The target is a LAGLIDADG homing endonuclease domain-containing protein from Clostridium.

Target sequence: MREEDKAYIAGIIDGEGSIMLERIHKNQHPSPVVSVTSTTPELLKYLKTTLGSGTITKKTNYNKEKHKDCYTFVICYDSAINLLKDTYPYLIIKTKKLRAKMIIEEYKALTPRNGRYSEELLERKYEFYEKFRKIK

Starting nanobody, numbered sequentially along the chain: QVQLVQSGGGLVQAGGSLRLSCAASVRTFSKYDMGWYRQAPGKQRELVADIFRFGIAAYADSGKGRFTISRDNAKNTVYLQMNRLKPEDTAVYYCHAFRVKNLKNSAWGQGTQVTVSS

Predicted complex (target, then binder):
């Protein structure tokens, strides 16, 4: 990905995006998620094409006379972490930069590939989620 | 690769002030986001303050309004000014350098004891 695209996408994340830890499946621990919501589908198609990953969903607008349709781009797991690594140098908003850093720095070390947690590792992971949730 | 050498700290009475310094041994210091963390006995290491590019700073609630992080890129140094210190601020303070790399993103200073007596 070109540096110009990294900087532009960071601007989109700063302005329109959310950096989250979410339970993507009911029986999983929360995982990295980046989402962008926009009424401009071309912007979200650019994200999907440029990143080569993620999904776009349409949110139904019940009052089309007053509101445009809304679309959400969502990228998860390792693809979200890679996006955060690429855009991190260009993020400006404090809370988003702190959230991105925590995910880049700590998430994989707290997430065993085989899914097996010691009591100590699980305690450290819960503390990580508590710290992350306090970044507003 | 980045070596961080801390100075400052020590014993101070409640209400007093201290300034912590951390010098980095790297030619690309301006590309690093710098920070201060602290760890009290029996507790987890916690963020105190970060300073990002363009001098943008973020503060944890515990020191907000009392602590000021700053950096001098010409001297490869980051500072933490701590005012109106409380006994609860007693901890080992660690300098932190962060830059996204392929293998290792973080470096830590050796730690500096800060003790605030009542």
């Amino acid at each position: 990905m070109r540096e110009e695209d990294k900087a532009y996408i960071a601007g989109i994340i700063d302005g329109e995006g959310s950096i989250m830890l979410e339970r993507i499946h009911k029986n999983q621990h929360p995982s990295p998620v980046v989402s962008v919501t926009s009424t401009t589908p071309e912007l979200l198609k650019y994200l999907k094409t440029t990143l080569g990953s993620g999904t776009i969903t349409k949110k139904t607008n019940y009052n089309k006379e007053k509101h445009k349709d809304c679309y959400t781009f969502v990228i998860c797991y390792d693809s979200a972490i890679n996006l955060l690594k690429d855009t991190y140098p260009y993020l400006i908003i404090k809370t988003k930069k702190l959230r991105a850093k925590m995910i880049i720095e700590e998430y994989k070390a707290l997430t065993p590939r085989n899914g097996r947690y010691s009591e100590e590792l699980l305690e450290r992971k819960y503390e990580f989620y508590e710290k992350f949730r306090k970044i507003k | 690769q980045v070596q961080l050498v801390q100075s400052g700290g020590g014993l101070v009475q409640a209400g007093g002030s201290l300034r912590l310094s951390c010098a980095a041994s790297v030619r690309t210091f301006s590309k690093y986001d710098m920070g201060w963390y602290r760890q009290a006995p029996g507790k987890q290491r916690e963020l105190v303050a970060d300073i990002f590019r363009f001098g943008i700073a973020a503060y944890a609630d515990s020191g907000k309004g009392r602590f000021t992080i700053s950096r001098d890129n010409a001297k490869n140094t980051v500072y933490l000014q701590m005012n109106r210190l409380k006994p609860e601020d007693t901890a080992v303070y660690y300098c932190h350098a962060f830059r996204v790399k392929n293998l290792k993103n973080s470096a830590w200073g050796q730690g500096t004891q800060v003790t605030v007596s009542s």

Every structure and binding outcome here is computed, and none has been measured.

## Alanine at 98

The binder's F98, in CDR3, packs against the target's Y88, K101, I104 and E105. Is F98A an improvement for binding? No, it's predicted to be a big step backward. The mutant has no reliable pose, probably because a methyl group cannot fill the ring's space.

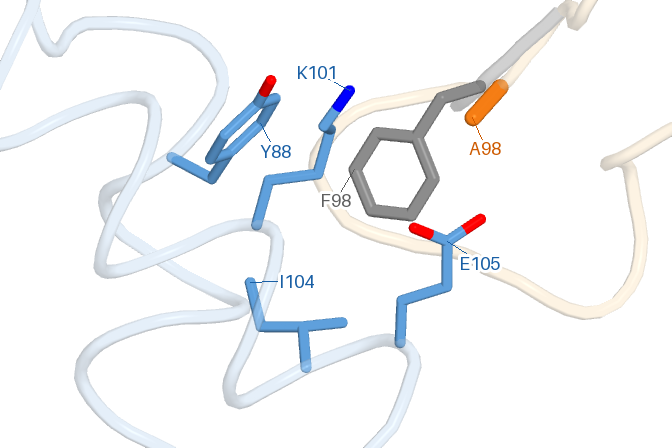
F98A on the earlier pose, with the old side chain gray, the new one orange, and target Y88, K101, I104 and E105 blue. Each close-up shows one of several predicted models, with close polar atoms joined by dashes; only those that persist from model to model count as bonds in the text.

## Isoleucine at 98

Does F98I, which offers those four target residues a larger hydrophobic group than alanine, improve or worsen binding? It greatly worsens predicted binding. Again no dependable pose emerges, suggesting that hydrophobicity cannot substitute for a flat ring.

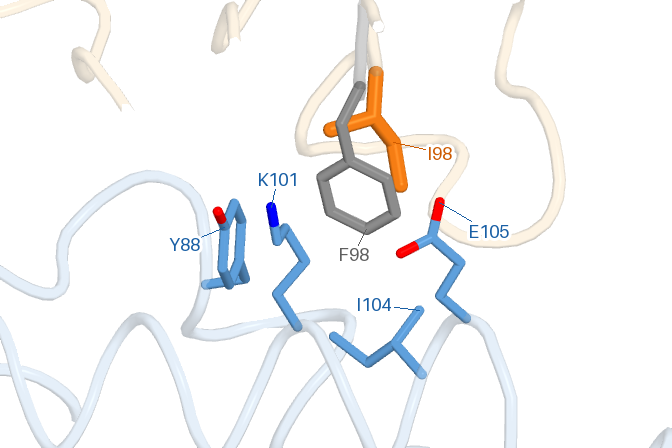
F98I on the earlier pose, beside target Y88, K101, I104 and E105.

## Tyrosine at 33

The binder's D33, in CDR1, hydrogen-bonds to and rests against target Y88, and forms a salt bridge with K97. Does D33Y make a better binder? No, a far worse one in the prediction. Its placement is uncertain, plausibly because tyrosine removes the charge and crowds the site.

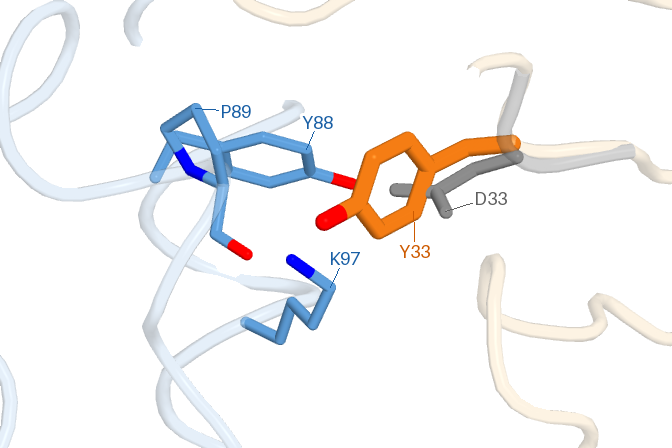
D33Y on the earlier pose, beside target Y88, P89 and K97.

## Threonine at 57

In CDR2, the binder's A57 makes a backbone hydrogen bond to target K94. Is A57T an improvement? Yes, a predicted improvement, and it becomes the best design so far. T57 only grazes K94, but neighboring I56 gains packing against target I92, so the loop may settle differently.

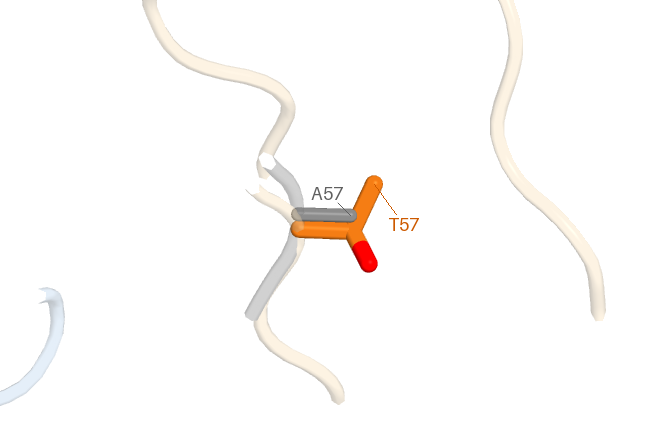
A57T, with no target residue close enough to be drawn.

## Positions 53 and 105

The binder's R53 hydrogen-bonds to the backbone of target P89, and its N105 brushes target I104. Does R53S/N105E improve or worsen binding? It sharply worsens modelled binding. No convincing pose results, and this mutant cannot tell us which change is responsible.

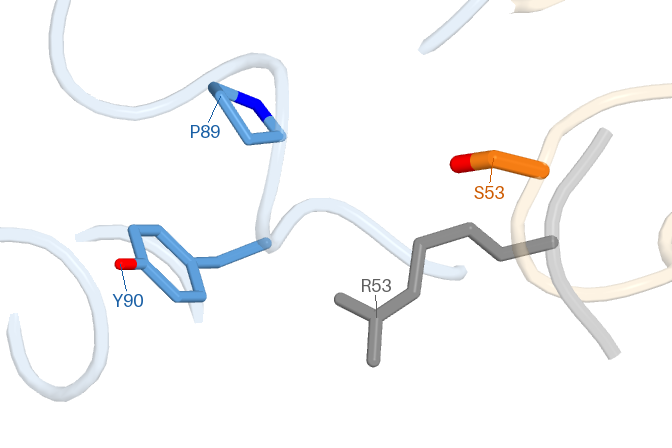
R53S on the earlier pose, beside target P89 and Y90.

## Tryptophan at 98

Does F98W, enlarging the ring that lies against target Y88, K101, I104 and E105, make a better binder? No, a much worse one is predicted. It finds no settled pose, perhaps because the double ring is too big.

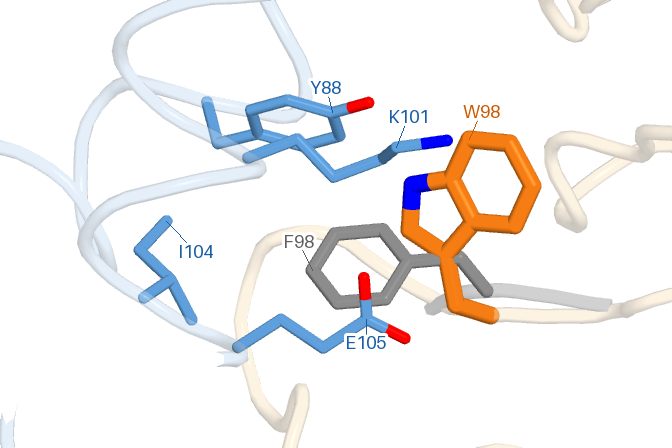
F98W on the earlier pose, beside target Y88, K101, I104 and E105.

## Positions 52 and 102

The binder's F52 packs against target K97 and L98, while its N102 has no lasting target contact. Is F52D/N102R an improvement over the best design so far? Yes, it's predicted to be, and both changes are kept.

D52 forms salt bridges with target K94 and K97, and binder D50 gains one with K94. R102 makes no steady contact. The binder loses Y37's hydrogen bond to target K101 and I56's packing on target I92. Charge pairing is the likely benefit, though the two changes are not separated here.

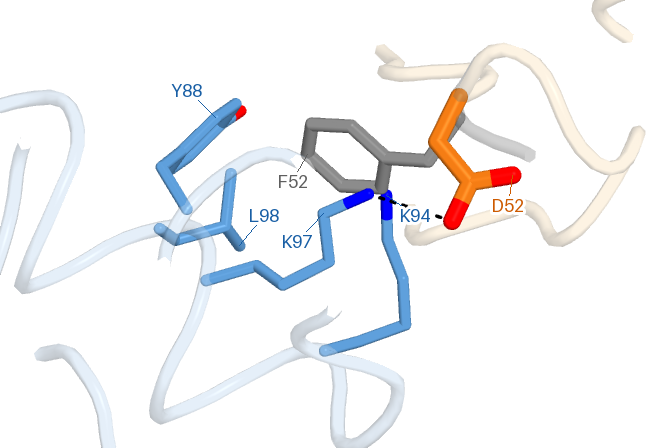
F52D beside target Y88, K94, K97 and L98.

## Histidine at 98

Does F98H, setting a smaller, polar ring against target Y88, K101, I104 and E105, improve or worsen binding? It worsens predicted binding severely. The pose is unreliable, suggesting that flatness alone is not enough.

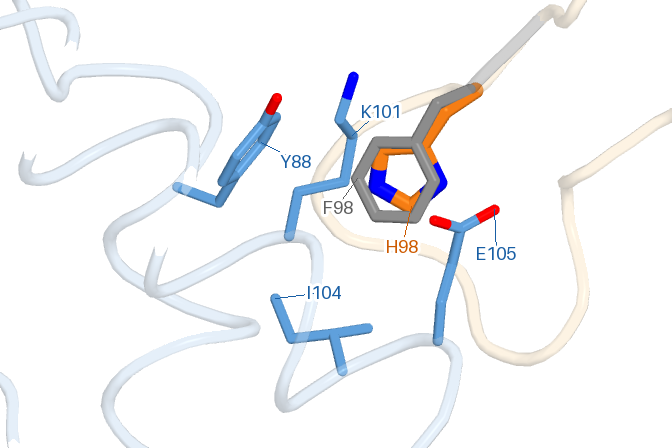
F98H on the earlier pose, beside target Y88, K101, I104 and E105.

## Tyrosine at 57

The binder's T57 only grazes target K94. Does T57Y make a better binder? No, it's predicted to be about the same, so threonine stays. Tyrosine also just skims K94, so its extra bulk probably finds little to hold.

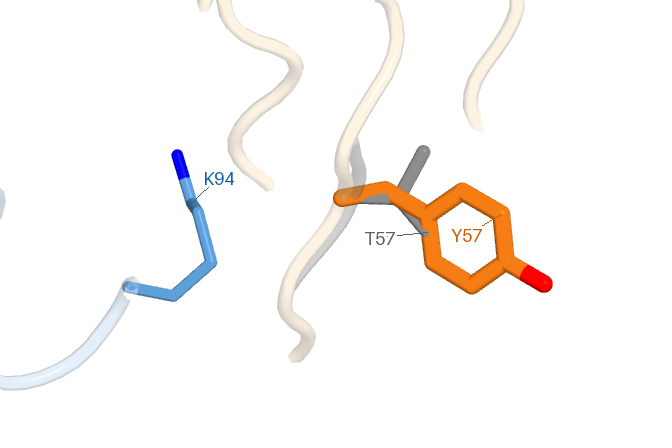
T57Y beside target K94.

## Serine at 53

The binder's R53 still hydrogen-bonds to the backbone of target P89. Is R53S alone an improvement? Yes, the prediction improves, and this is now the best design so far. S53 has no persistent target contact, so contacts don't explain the gain. Removing a positive charge near the target's lysines may help.

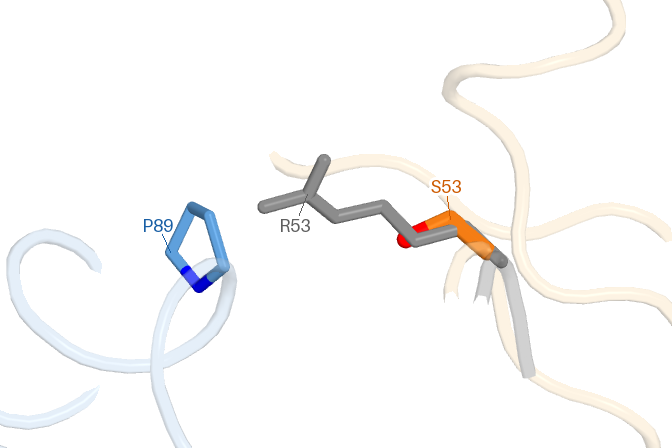
R53S beside target P89.

## Glutamate at 105

The binder's N105 lightly touches target I104. Does N105E alone improve or worsen binding? It greatly worsens computed binding. The glutamate makes no steady contact, and repulsion from the target's own E105 is one possible cause. This change may also explain the earlier result for R53S/N105E.

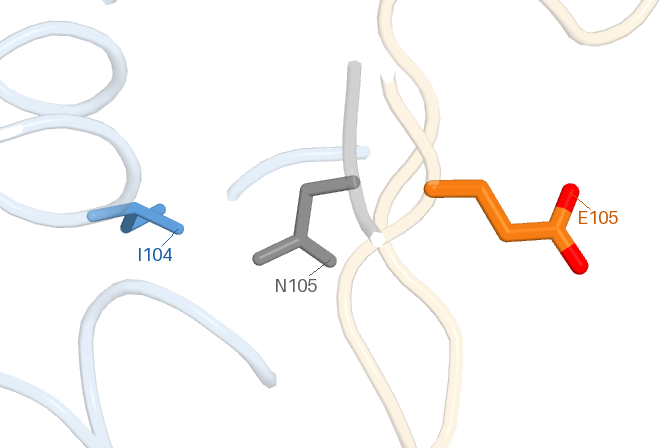
N105E beside target I104.

## Positions 54 and 98

The binder's F54 lies against target I92, and its F98 against target Y88, K101, I104 and E105. Does F54P/F98N make a better binder? No, a far worse one is expected. There is no trustworthy pose. Losing F98 could suffice, so proline's effect remains unknown.

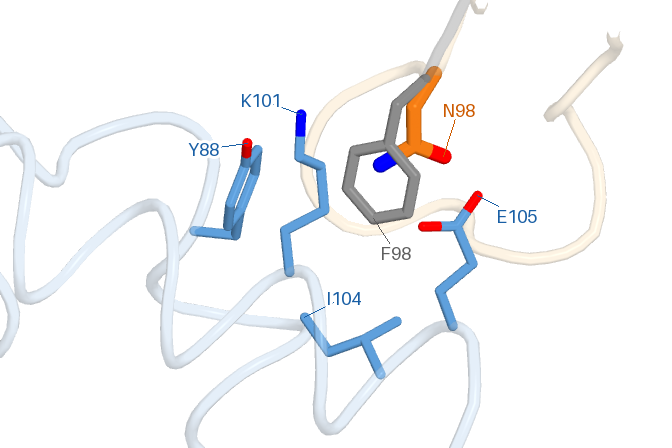
F98N on the earlier pose, beside target Y88, K101, I104 and E105.

## Tyrosine at 106

The binder's S106, in CDR3, hydrogen-bonds to and packs against target E105. Is S106Y an improvement? No, it's predicted to be on par, and serine stays. Tyrosine packs on E105 without the hydrogen bond, while binder F98 loses contact with that glutamate. The larger ring may roughly offset those losses.

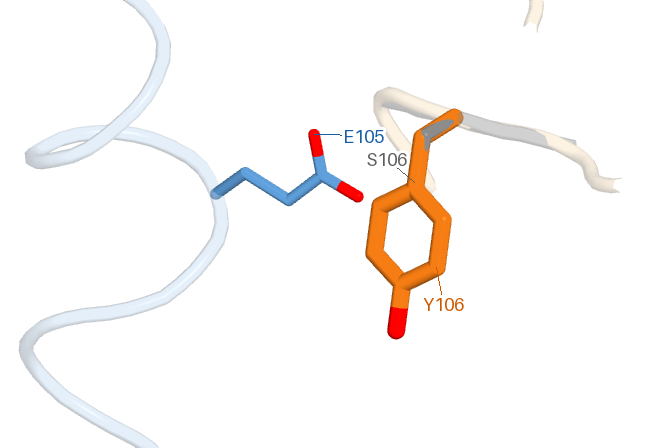
S106Y beside target E105.

## Positions 98 and 106

Binder residues F98 and S106 both touch target E105, with F98 also reaching Y88, K101 and I104. Does F98Y/S106L improve or worsen binding? It badly worsens predicted binding, and the pose is uncertain. The added hydroxyl at 98 is a suspect, given that position's sensitivity, but the leucine could contribute.

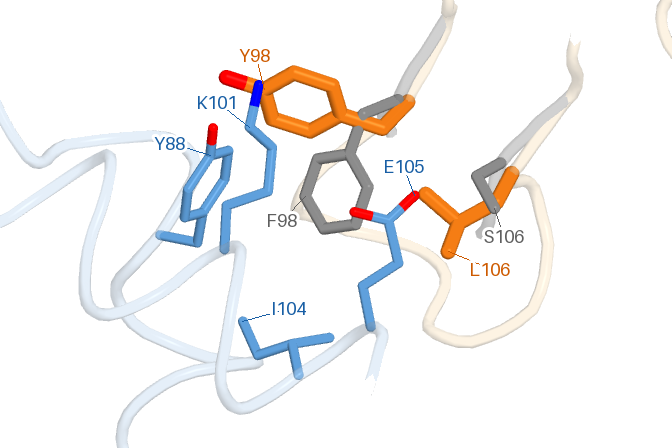
F98Y/S106L on the earlier pose, beside target Y88, K101, I104 and E105.

## Positions 57 and 58

The binder's T57 brushes target K94, and its A58 packs against it. Does T57A/A58Q make a better binder? No, a worse one in the model.

Both new residues touch K94 much as before. Binder R45 and I56 gain backbone hydrogen bonds to target K131 and K94 respectively, while binder D50 loses packing on target L98. Undoing the helpful A57T may account for the decline, but neither change is isolated.

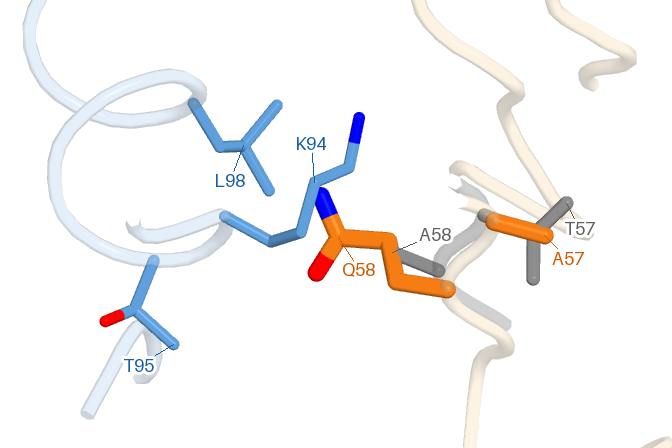
T57A/A58Q beside target K94, T95 and L98.

## Phenylalanine at 52

The binder's D52 forms salt bridges with target K94 and K97. Is D52F, restoring the original residue, an improvement? No, it's a large predicted step backward, with no reliable pose. R102 is still present, which supports the aspartate's importance. The starting design accommodated phenylalanine, so its effect apparently depends on the other changes.

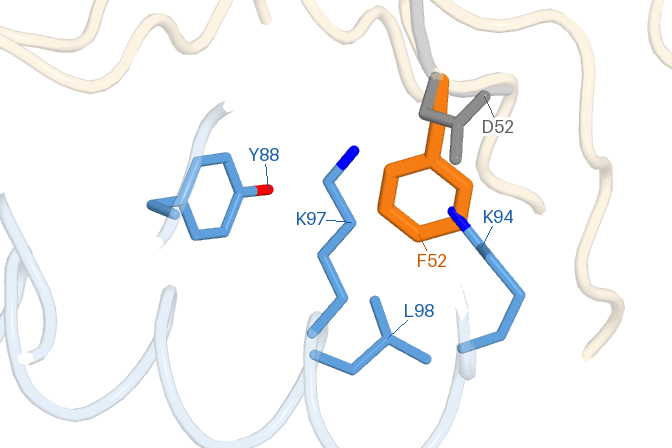
D52F on the earlier pose, beside target Y88, K94, K97 and L98.

## Positions 52 and 54

The binder's D52 pairs with target K94 and K97, and its F54 rests on target I92. Does D52E/F54P improve or worsen binding? It strongly worsens modelled binding, leaving no clear pose. Glutamate keeps the charge but may reach too far, while proline removes the aromatic ring and constrains the backbone. Either could be responsible.

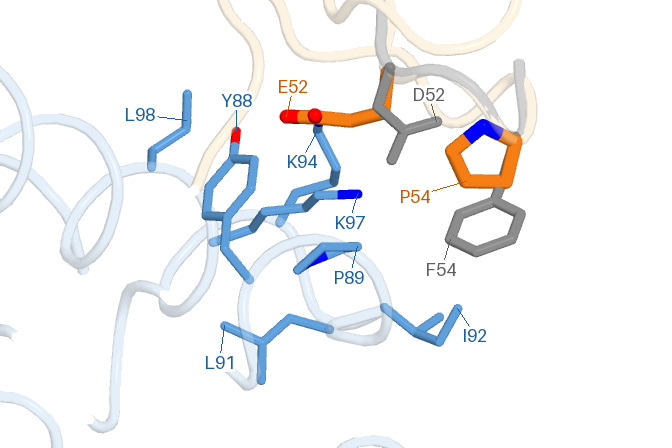
D52E/F54P on the earlier pose, beside target Y88, P89, L91, I92, K94, K97 and L98.

## Leucine at 100

In CDR3, the binder's V100 packs against target K85 and Y88. Does V100L make a better binder? No, a much worse one is predicted. Leucine keeps only K85, and binder F98 loses contact with target I104. The longer side chain probably nudges the loop out of place.

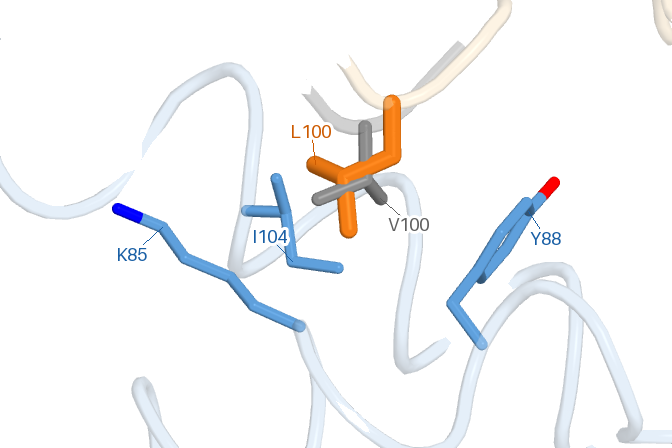
V100L beside target K85, Y88 and I104.

## What this target wants

The best design overall carries F52D/R53S/A57T/N102R. It has a confidently modelled interface and is predicted to bind far better than the starting nanobody.

Final sequence: QVQLVQSGGGLVQAGGSLRLSCAASVRTFSKYDMGWYRQAPGKQRELVADIDSFGITAYADSGKGRFTISRDNAKNTVYLQMNRLKPEDTAVYYCHAFRVKRLKNSAWGQGTQVTVSS

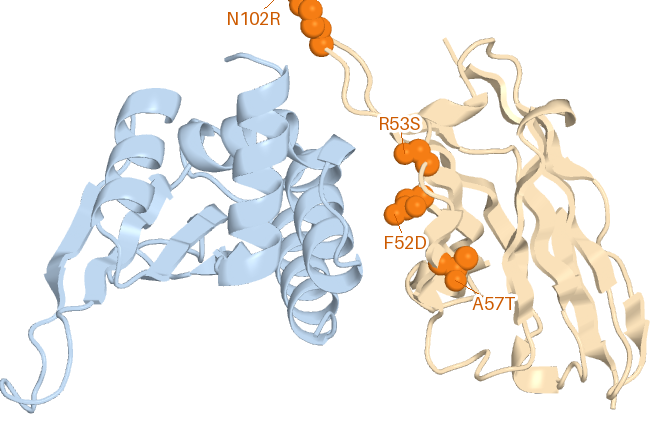
The final complex, with the target pale blue, the binder pale orange and the changed side chains as orange spheres.

The predictions favor acidic side chains facing the target's lysines: binder D33 with K97, D50 with K94 and K101, and D52 with K94 and K97. They also favor a closely fitting hydrophobic pair in CDR3, with phenylalanine at 98 against target Y88, K101, I104 and E105, and valine at 100 against target K85 and Y88.

Around this core, binder F54 covers target I92, while binder H96 and S106 hydrogen-bond to target E105. Serine is preferred to arginine at 53, and threonine to alanine at 57. Tyrosine is tolerated at 57 or 106 without gain, and the value of R102 alone is unknown.

The predictions argue against replacing F98, putting tyrosine at 33, restoring phenylalanine at 52, lengthening V100 to leucine, or placing glutamate at binder position 105. Proline at 54 is doubtful too, though it appears only alongside other changes.